The target was a HAD family hydrolase from Actinomycetota.

Target sequence: MRERWFGATGRRVPEIAVEGELDVEGALVLDDVSDATGLHVAHQHGTPVVVRASSPDDVKAALARPEVSTVLVPPERRDLLDLDLRELTYGTDRAAG

Starting antibody Fv, numbered sequentially along each chain: VH: EVQLVQSGAEVKKPGASVKVSCKASGYPFTIVMMHWVRQAPGQGLEWIGGILPKDGETFYRRKFQGRVTMTADTSTSTVYMELSSLRSEDTAVYYCARREGNVGGLAYWGQGTLVTVSS VL: DVQVTQSPSSLSASVGDRVTITCRSSESVDDEDGYKELSWYLHKPGKAPQLLIYEASYRNSGVPDRFSGSGSGTDFTLTISSLQPEDFATYYCQQVKDNPRTFGQGTKVEIK

A model of the two together, with the target as the first chain:
Amino acid sequence: MRERWFGATGRRVPEIAVEGELDVEGALVLDDVSDATGLHVAHQHGTPVVVRASSPDDVKAALARPEVSTVLVPPERRDLLDLDLRELTYGTDRAAG
Amino acid sequence: EVQLVQSGAEVKKPGASVKVSCKASGYPFTIVMMHWVRQAPGQGLEWIGGILPKDGETFYRRKFQGRVTMTADTSTSTVYMELSSLRSEDTAVYYCARREGNVGGLAYWGQGTLVTVSS
Amino acid sequence: DVQVTQSPSSLSASVGDRVTITCRSSESVDDEDGYKELSWYLHKPGKAPQLLIYEASYRNSGVPDRFSGSGSGTDFTLTISSLQPEDFATYYCQQVKDNPRTFGQGTKVEIK
Repeated sequence: MRERWFGATGRRVPEIAVEGELDVEGALVLDDVSDATGLHVAHQHGTPVVVRASSPDDVKAALARPEVSTVLVPPERRDLLDLDLRELTYGTDRAAG
Repeated sequence: EVQLVQSGAEVKKPGASVKVSCKASGYPFTIVMMHWVRQAPGQGLEWIGGILPKDGETFYRRKFQGRVTMTADTSTSTVYMELSSLRSEDTAVYYCARREGNVGGLAYWGQGTLVTVSS
Repeated sequence: DVQVTQSPSSLSASVGDRVTITCRSSESVDDEDGYKELSWYLHKPGKAPQLLIYEASYRNSGVPDRFSGSGSGTDFTLTISSLQPEDFATYYCQQVKDNPRTFGQGTKVEIK
């Protein structure tokens, strides 16, 4: 499983986890990535960002954001842990910083 | 606004200890790891270690293990770095620094604290 | 420990020049999943270091687009496409894949 930094905490977390199975204390937990300003503020503050998702497209959309540390999937969608992310990077759409 | 404000310059003799403070503001102090980096005169940047204030967990570069202690005071949002058994080669500017978000690199830095060790 | 070596150690250049600095690590700083854990900094005497590039190629907020980074594995490059007066400084790369998070020895860019 690919890992990301959990905000500026110094921890690494898997890019996808099942809801309830990863300790996300201190994170901003969102249901989508539509609030770009909120993502930017969380980034500046070092706050981990966690996004809930229940489809392959929503998982990939969340992980395309450089601010997002991990995606939580429902227990009934544990199959999403096997999603092929090899070509997905957060990158070219990030702010110039 | 994120700010990291360090304590003032120190002059020490070999064998003494120094404790440098870094007061943080403008972000959730307890969950963000604080790093320490130094630069000796004529030398490059050197990572010393880091601390997570929430639980006090520390990570030190091996060459400093046993001489460095980092602590955090969550009530004042302040991290401390203490370096003991000082030698002349510990003369340096000491910086606290932290990352933005979950991407690498130290985006916010304190102003630096000059520590001079001389006999 | 992952060793990081910069080249050149110093260079002289004029305003408007293209400048290239290289950074080589003793082992790959790509993690197994393809993230490139390398950062670049600018440092001027009397000032704190300034983060320029993270993850090999991404500019930090507020960094002008004349700065670019590239590379993977063990070989990385910082390029300044048209050197400005404020760019005369010492540049450092840092691997951030593993502790200790080692810096290169620095590259001093001086005015010709």

All structures and outcomes were computed from predicted complexes, not measured.

In simulations of the complex, the heavy-chain E100A design bound about as favorably as the starting Fv, which remained the template for further edits. Alanine lay against target H43 just as glutamate had, so that contact did not seem to need a carboxylate.

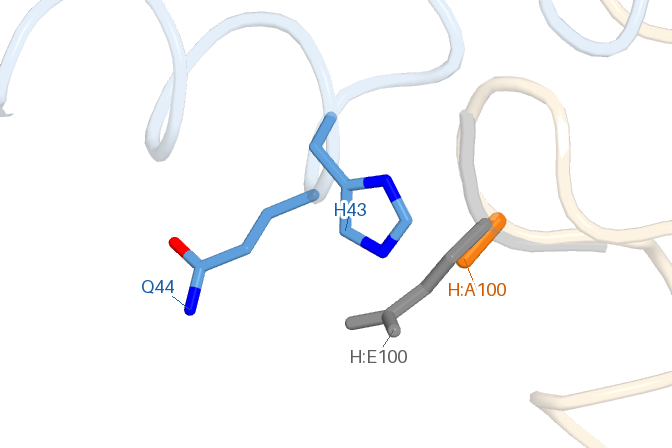
Heavy-chain E100A near target H43 and Q44, with the old side chain gray, the new one orange and target residues blue. Dashes in these pictures mark polar contacts in a single prediction; the text counts only contacts that most of the models share.

The design bearing heavy-chain R98Y was predicted to engage the target less tightly than the template. Arginine had hydrogen-bonded to the backbone of target Q44. The tyrosine variant could not be placed reliably, leaving its contacts unknown.

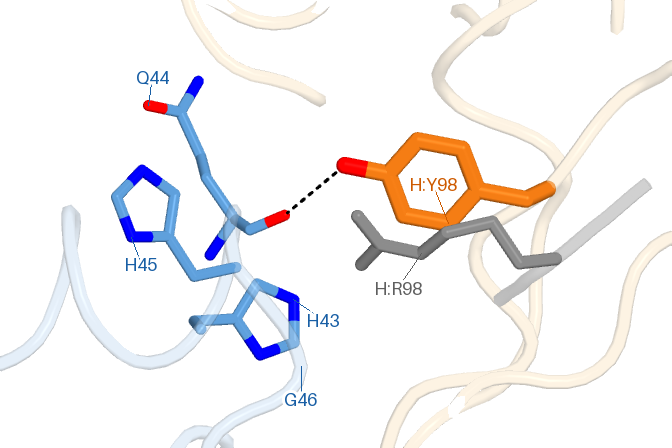
Heavy-chain R98Y beside target H43 to G46.

The binder was next changed by heavy-chain R99M + light-chain E55A + light-chain Y58Q. A large predicted enhancement followed, and this design became the template. Methionine kept arginine's packing against target W5 and added A8, a nonpolar pair that plausibly suits an uncharged side chain. Light-chain A55 gave up the hydrogen bond and packing with target Y90, while Q58 only grazed target Y90 to T92, where tyrosine had made firmer contacts. This comparison alone could not divide the credit among the edits.

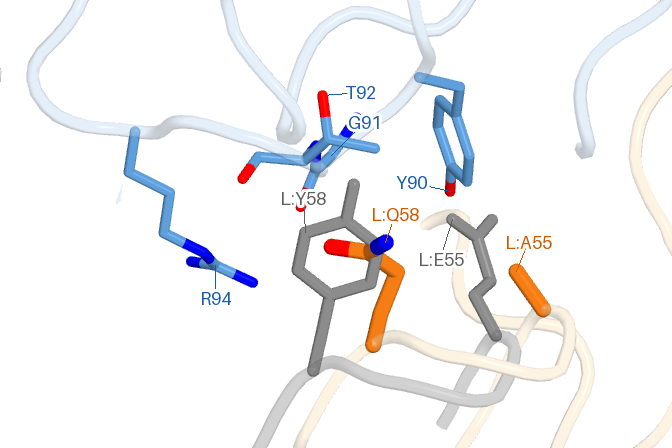
Light-chain Y58Q + E55A with target Y90, G91, T92 and R94.

With light-chain Y35A, the modelled hold was looser than the template's. Tyrosine had hydrogen-bonded to target R4 and E15 and rested against R4 and Y90. Alanine kept only the Y90 contact, suggesting that the site favored a ring with a polar tip.

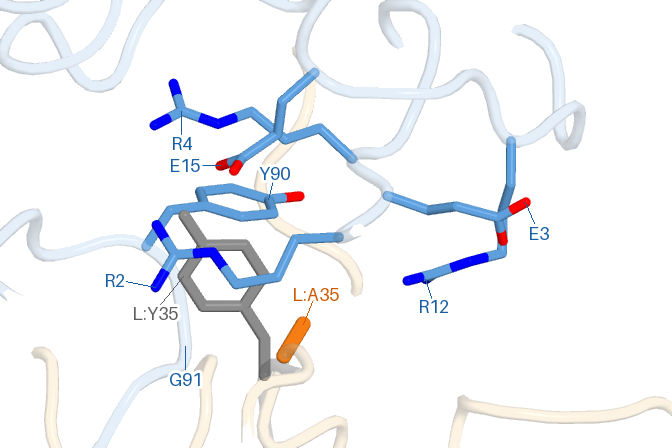
Light-chain Y35A among target R2, R4, E15 and Y90.

Incorporating heavy-chain I31V was predicted to reduce affinity. Isoleucine had brushed target A8, T9, G26, T47 and P48, whereas valine, one carbon smaller, reached only the first two. Even these glancing contacts may have contributed.

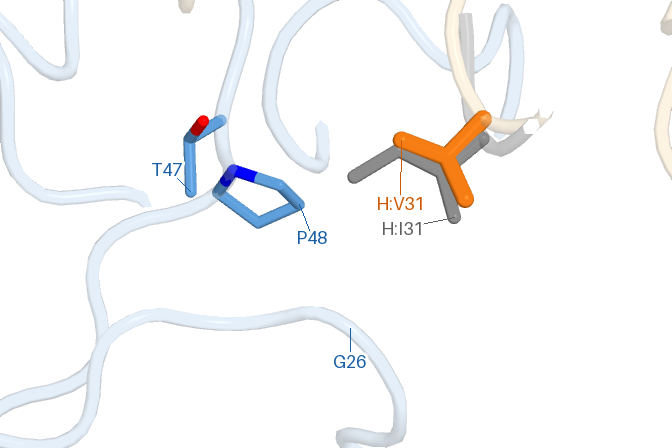
Heavy-chain I31V near target G26, T47 and P48.

Heavy-chain G101N + heavy-chain N102Y + light-chain E37I was computed to be strongly affinity-lowering. In the template, G101 made main-chain hydrogen bonds with target A8 and H43, N102 bonded to the backbone of target P66 and V68, and E37 bonded to target W5. Larger residues may have crowded the closely fitted CDR-H3 loop, but the variant gave no dependable structure to check.

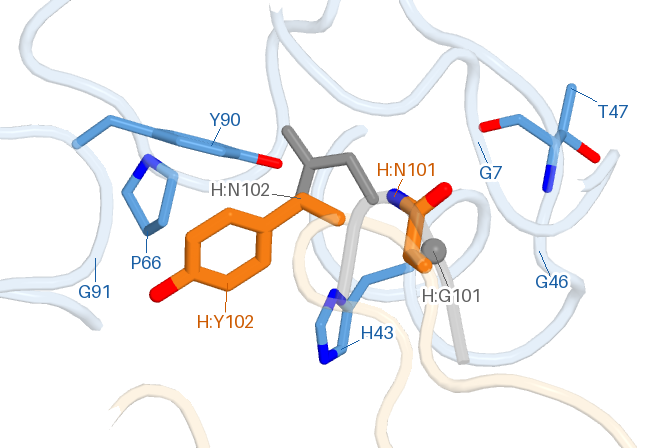
Heavy-chain G101N + N102Y with target G7, H43, P66 and Y90.

In simulations, the light-chain Q58Y design bound about as favorably as the template, which was kept. The restored tyrosine hydrogen-bonded to target T89 and lay against Y90 and G91, but this brought no clear advantage over glutamine's faint contacts.

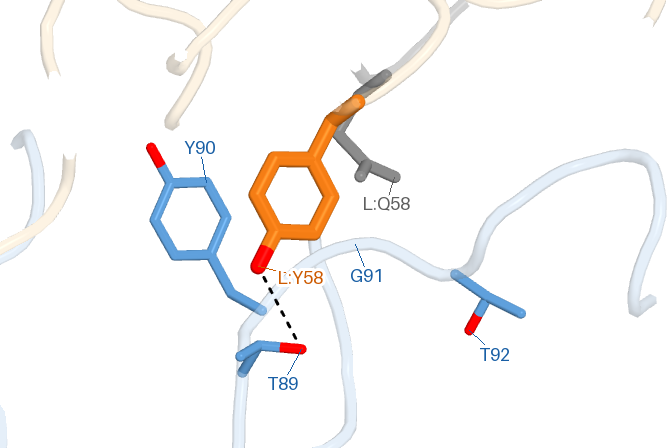
Light-chain Q58Y beside target T89 to T92.

The design bearing heavy-chain M33L + light-chain Q58Y was predicted to engage the target more tightly and became the template. Leucine kept methionine's main-chain hydrogen bond with target A8 and its packing against G10. Tyrosine again met target T89 to G91, now also bonding to the Y90 backbone. Since Q58Y alone had been neutral, the gain pointed to leucine, at least in this pairing, although its unchanged contacts did not show why.

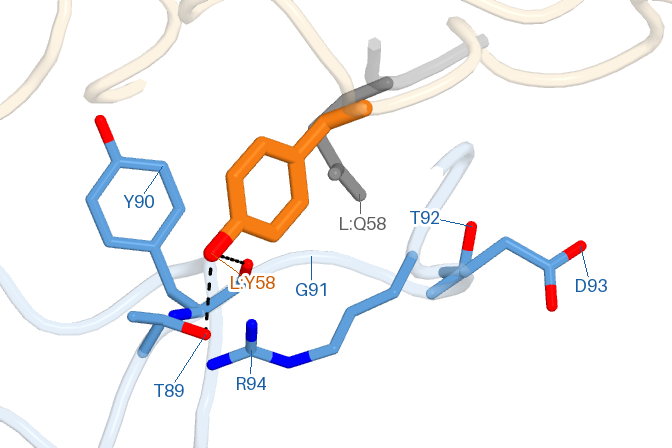
Light-chain Q58Y alongside target T89 to R94.

Changing the binder by heavy-chain P28M + G101H + G104F greatly impaired predicted binding. Proline had rested on target H45, G101 had bonded to the target H43 backbone, and G104 had skimmed target W5. No reliable arrangement emerged for the variant, perhaps because rings did not fit where the glycines had been.

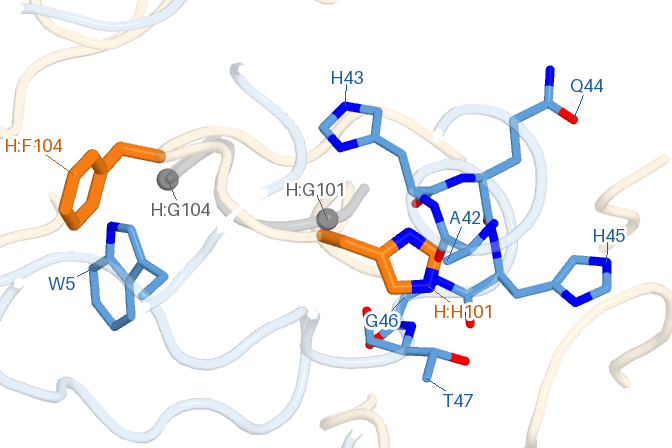
Heavy-chain G101H + G104F laid onto the template's pose, near target W5 and A42 to T47.

Light-chain A55E left the modelled hold neither tighter nor looser and was not carried forward. Alanine had no stable target contact, while glutamate regained its hydrogen bond to target Y90. The cost of taking a carboxylate out of water may have offset that bond.

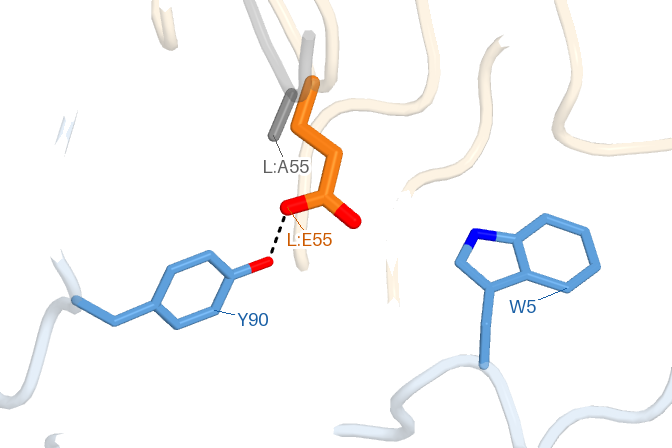
Light-chain A55E with target W5 and Y90.

Incorporating heavy-chain M99R + light-chain Y35D was predicted to reduce affinity sharply. Arginine still packed against target W5 and A8. Aspartate lost tyrosine's hydrogen bonds to target R2, R4 and E15 and touched only Y90. That loss resembled the one from light-chain Y35A, though the returning arginine charge may also have hurt.

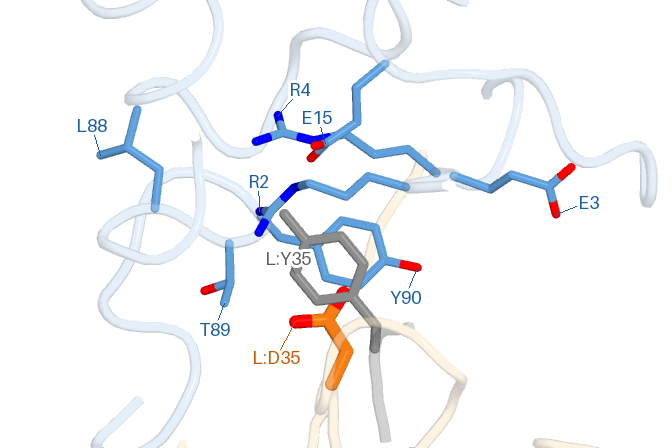
Light-chain Y35D among target R2, R4, E15 and Y90.

Heavy-chain M99L was computed to be strongly affinity-lowering. Methionine had packed against target W5 and A8, but leucine lost W5 and scarcely reached A8. Light-chain Y35 also lost its hydrogen bond to target R4. Both side chains are nonpolar and similar in size, so methionine's unbranched reach probably mattered.

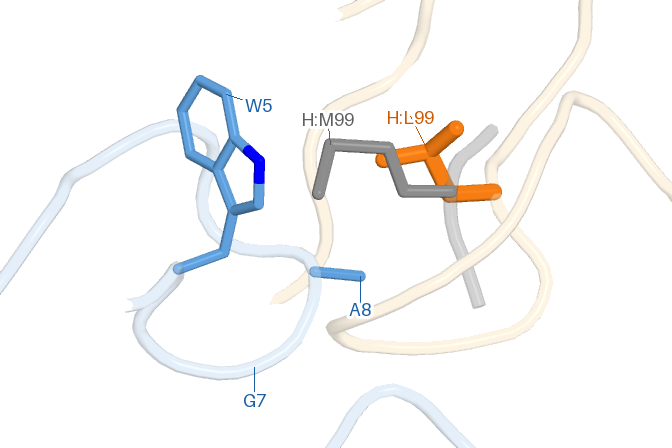
Heavy-chain M99L near target W5, G7 and A8.

In simulations, heavy-chain R98Y + heavy-chain Y108F + light-chain S57A bound far less favorably than the template. Y98 retained the hydrogen bond to the target Q44 backbone, F108 still grazed that residue, and A57 lost only a faint contact with target A95. These contacts did not explain the drop, though R98Y had already been unfavorable alone.

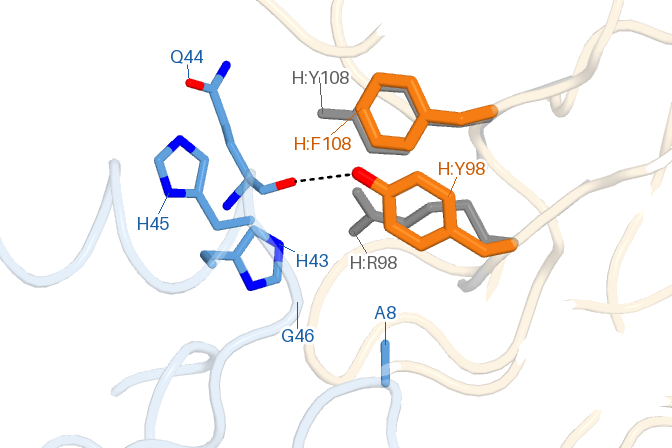
Heavy-chain R98Y + Y108F with target A8 and H43 to G46.

The design bearing heavy-chain V32L + G101Y + N102F was predicted to engage the target far less tightly. Valine had sat against target A8 and G46, while G101 and N102 bonded to the target's backbone. The variant's placement was uncertain, but every edit added bulk, and phenylalanine cannot replace asparagine's side-chain hydrogen bonds.

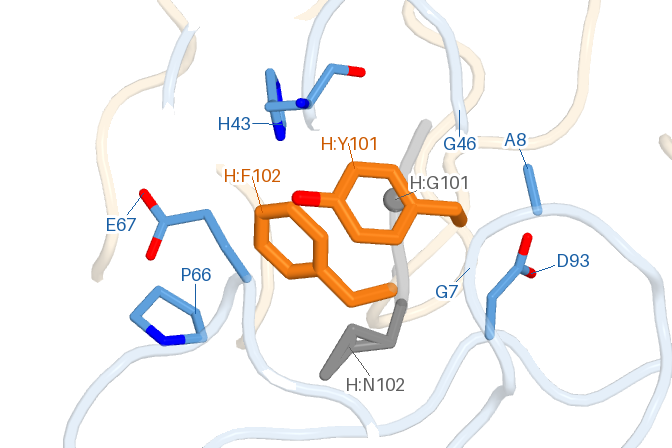
Heavy-chain G101Y + N102F near target A8, H43, P66 and E67.

The binder was then changed by light-chain P100I, which enhanced predicted binding and gave a new template. Neither residue made steady contact with the target. Nearby, however, light-chain V96 gained packing against target W5, and light-chain N99 bonded to the target G10 backbone. Heavy-chain G101 also regained its bond with target A8, while light-chain K97 and R101 lost contacts. Removing the rigid proline may have let CDR-L3 settle differently.

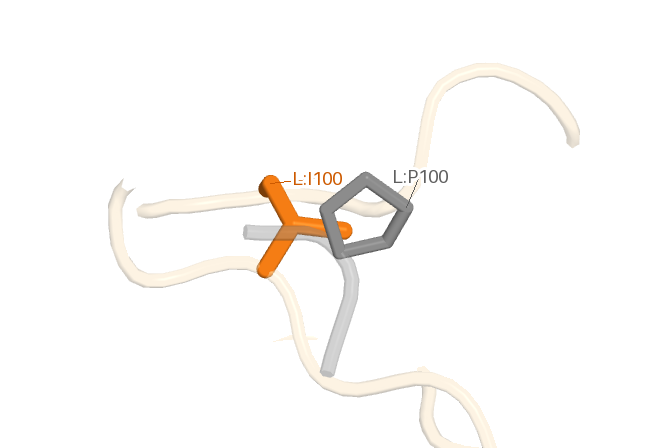
Close-up of light-chain P100I, with no target residue near enough to draw.

With heavy-chain P28Q + heavy-chain M99V + light-chain S61Q, the modelled hold was much looser. Q28 traded packing against target H45 for a hydrogen bond to T47, and Q61 gained one to target R94. Valine kept target A8 but lost W5, as leucine had, making it a plausible but unisolated cause.

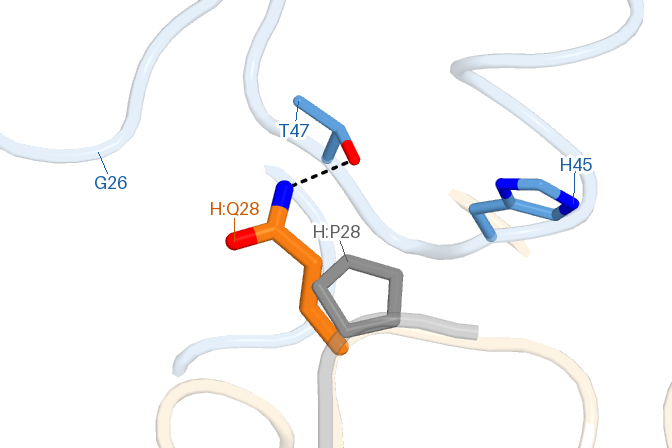
Heavy-chain P28Q with target G26, H45 and T47.

Incorporating heavy-chain R98D + light-chain S61G was predicted to reduce affinity greatly. Aspartate, short and unable to donate a side-chain hydrogen bond, lost arginine's link to the target Q44 backbone. Light-chain position 61 had no lasting target contact either way, so R98D was the likelier cause.

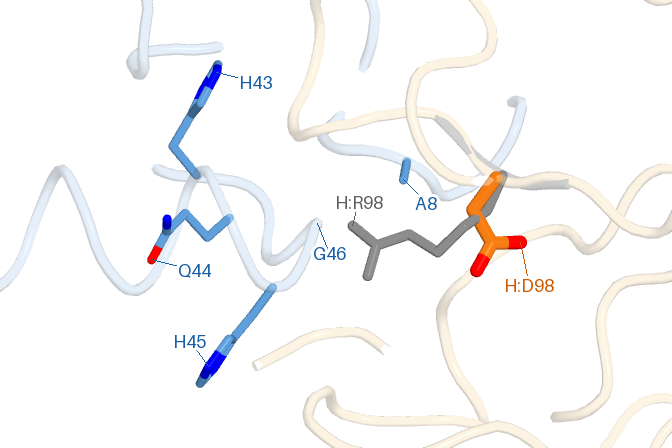
Heavy-chain R98D beside target A8 and H43 to G46.

Light-chain G34Y was computed to be affinity-preserving, and the template stayed. Glycine had lightly touched target R2 and E3, whereas tyrosine lay against E3 and R12. This part of CDR-L1 apparently had room for a ring but gained little from it.

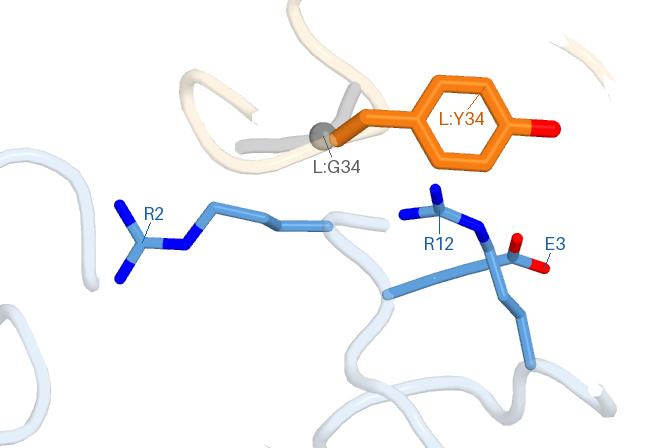
Light-chain G34Y near target R2, E3 and R12.

The best design overall carried heavy-chain M33L + R99M and light-chain E55A + P100I. It was predicted to bind far better than the start, with a confidently modelled interface.

Final sequence: VH: EVQLVQSGAEVKKPGASVKVSCKASGYPFTIVLMHWVRQAPGQGLEWIGGILPKDGETFYRRKFQGRVTMTADTSTSTVYMELSSLRSEDTAVYYCARMEGNVGGLAYWGQGTLVTVSS VL: DVQVTQSPSSLSASVGDRVTITCRSSESVDDEDGYKELSWYLHKPGKAPQLLIYAASYRNSGVPDRFSGSGSGTDFTLTISSLQPEDFATYYCQQVKDNIRTFGQGTKVEIK

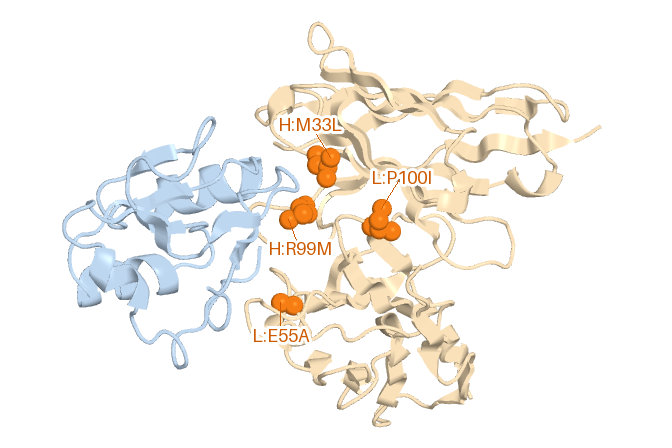
The final complex, with the target pale blue, the binder pale orange and side chains that differ from the start as orange spheres.

The predictions favored a close-fitting CDR-H3. In the heavy chain, that meant arginine at 98 for the target Q44 backbone and a long, unbranched methionine at 99 against target W5 and A8. Glycine at 101 and asparagine at 102 bonded to the target's backbone and appeared worth keeping, though they were only replaced in combinations. In CDR-H1, isoleucine was preferred at 31 and leucine at 33. In the light chain, the predictions favored tyrosine at 35 for target R2, R4, E15 and Y90, and isoleucine over proline at 100, while 34, 55 and 58 tolerated the alternatives tried. They disfavored branched residues at heavy-chain 99, tyrosine or aspartate at heavy-chain 98, added bulk around heavy-chain 101 and 102, and small side chains at light-chain 35.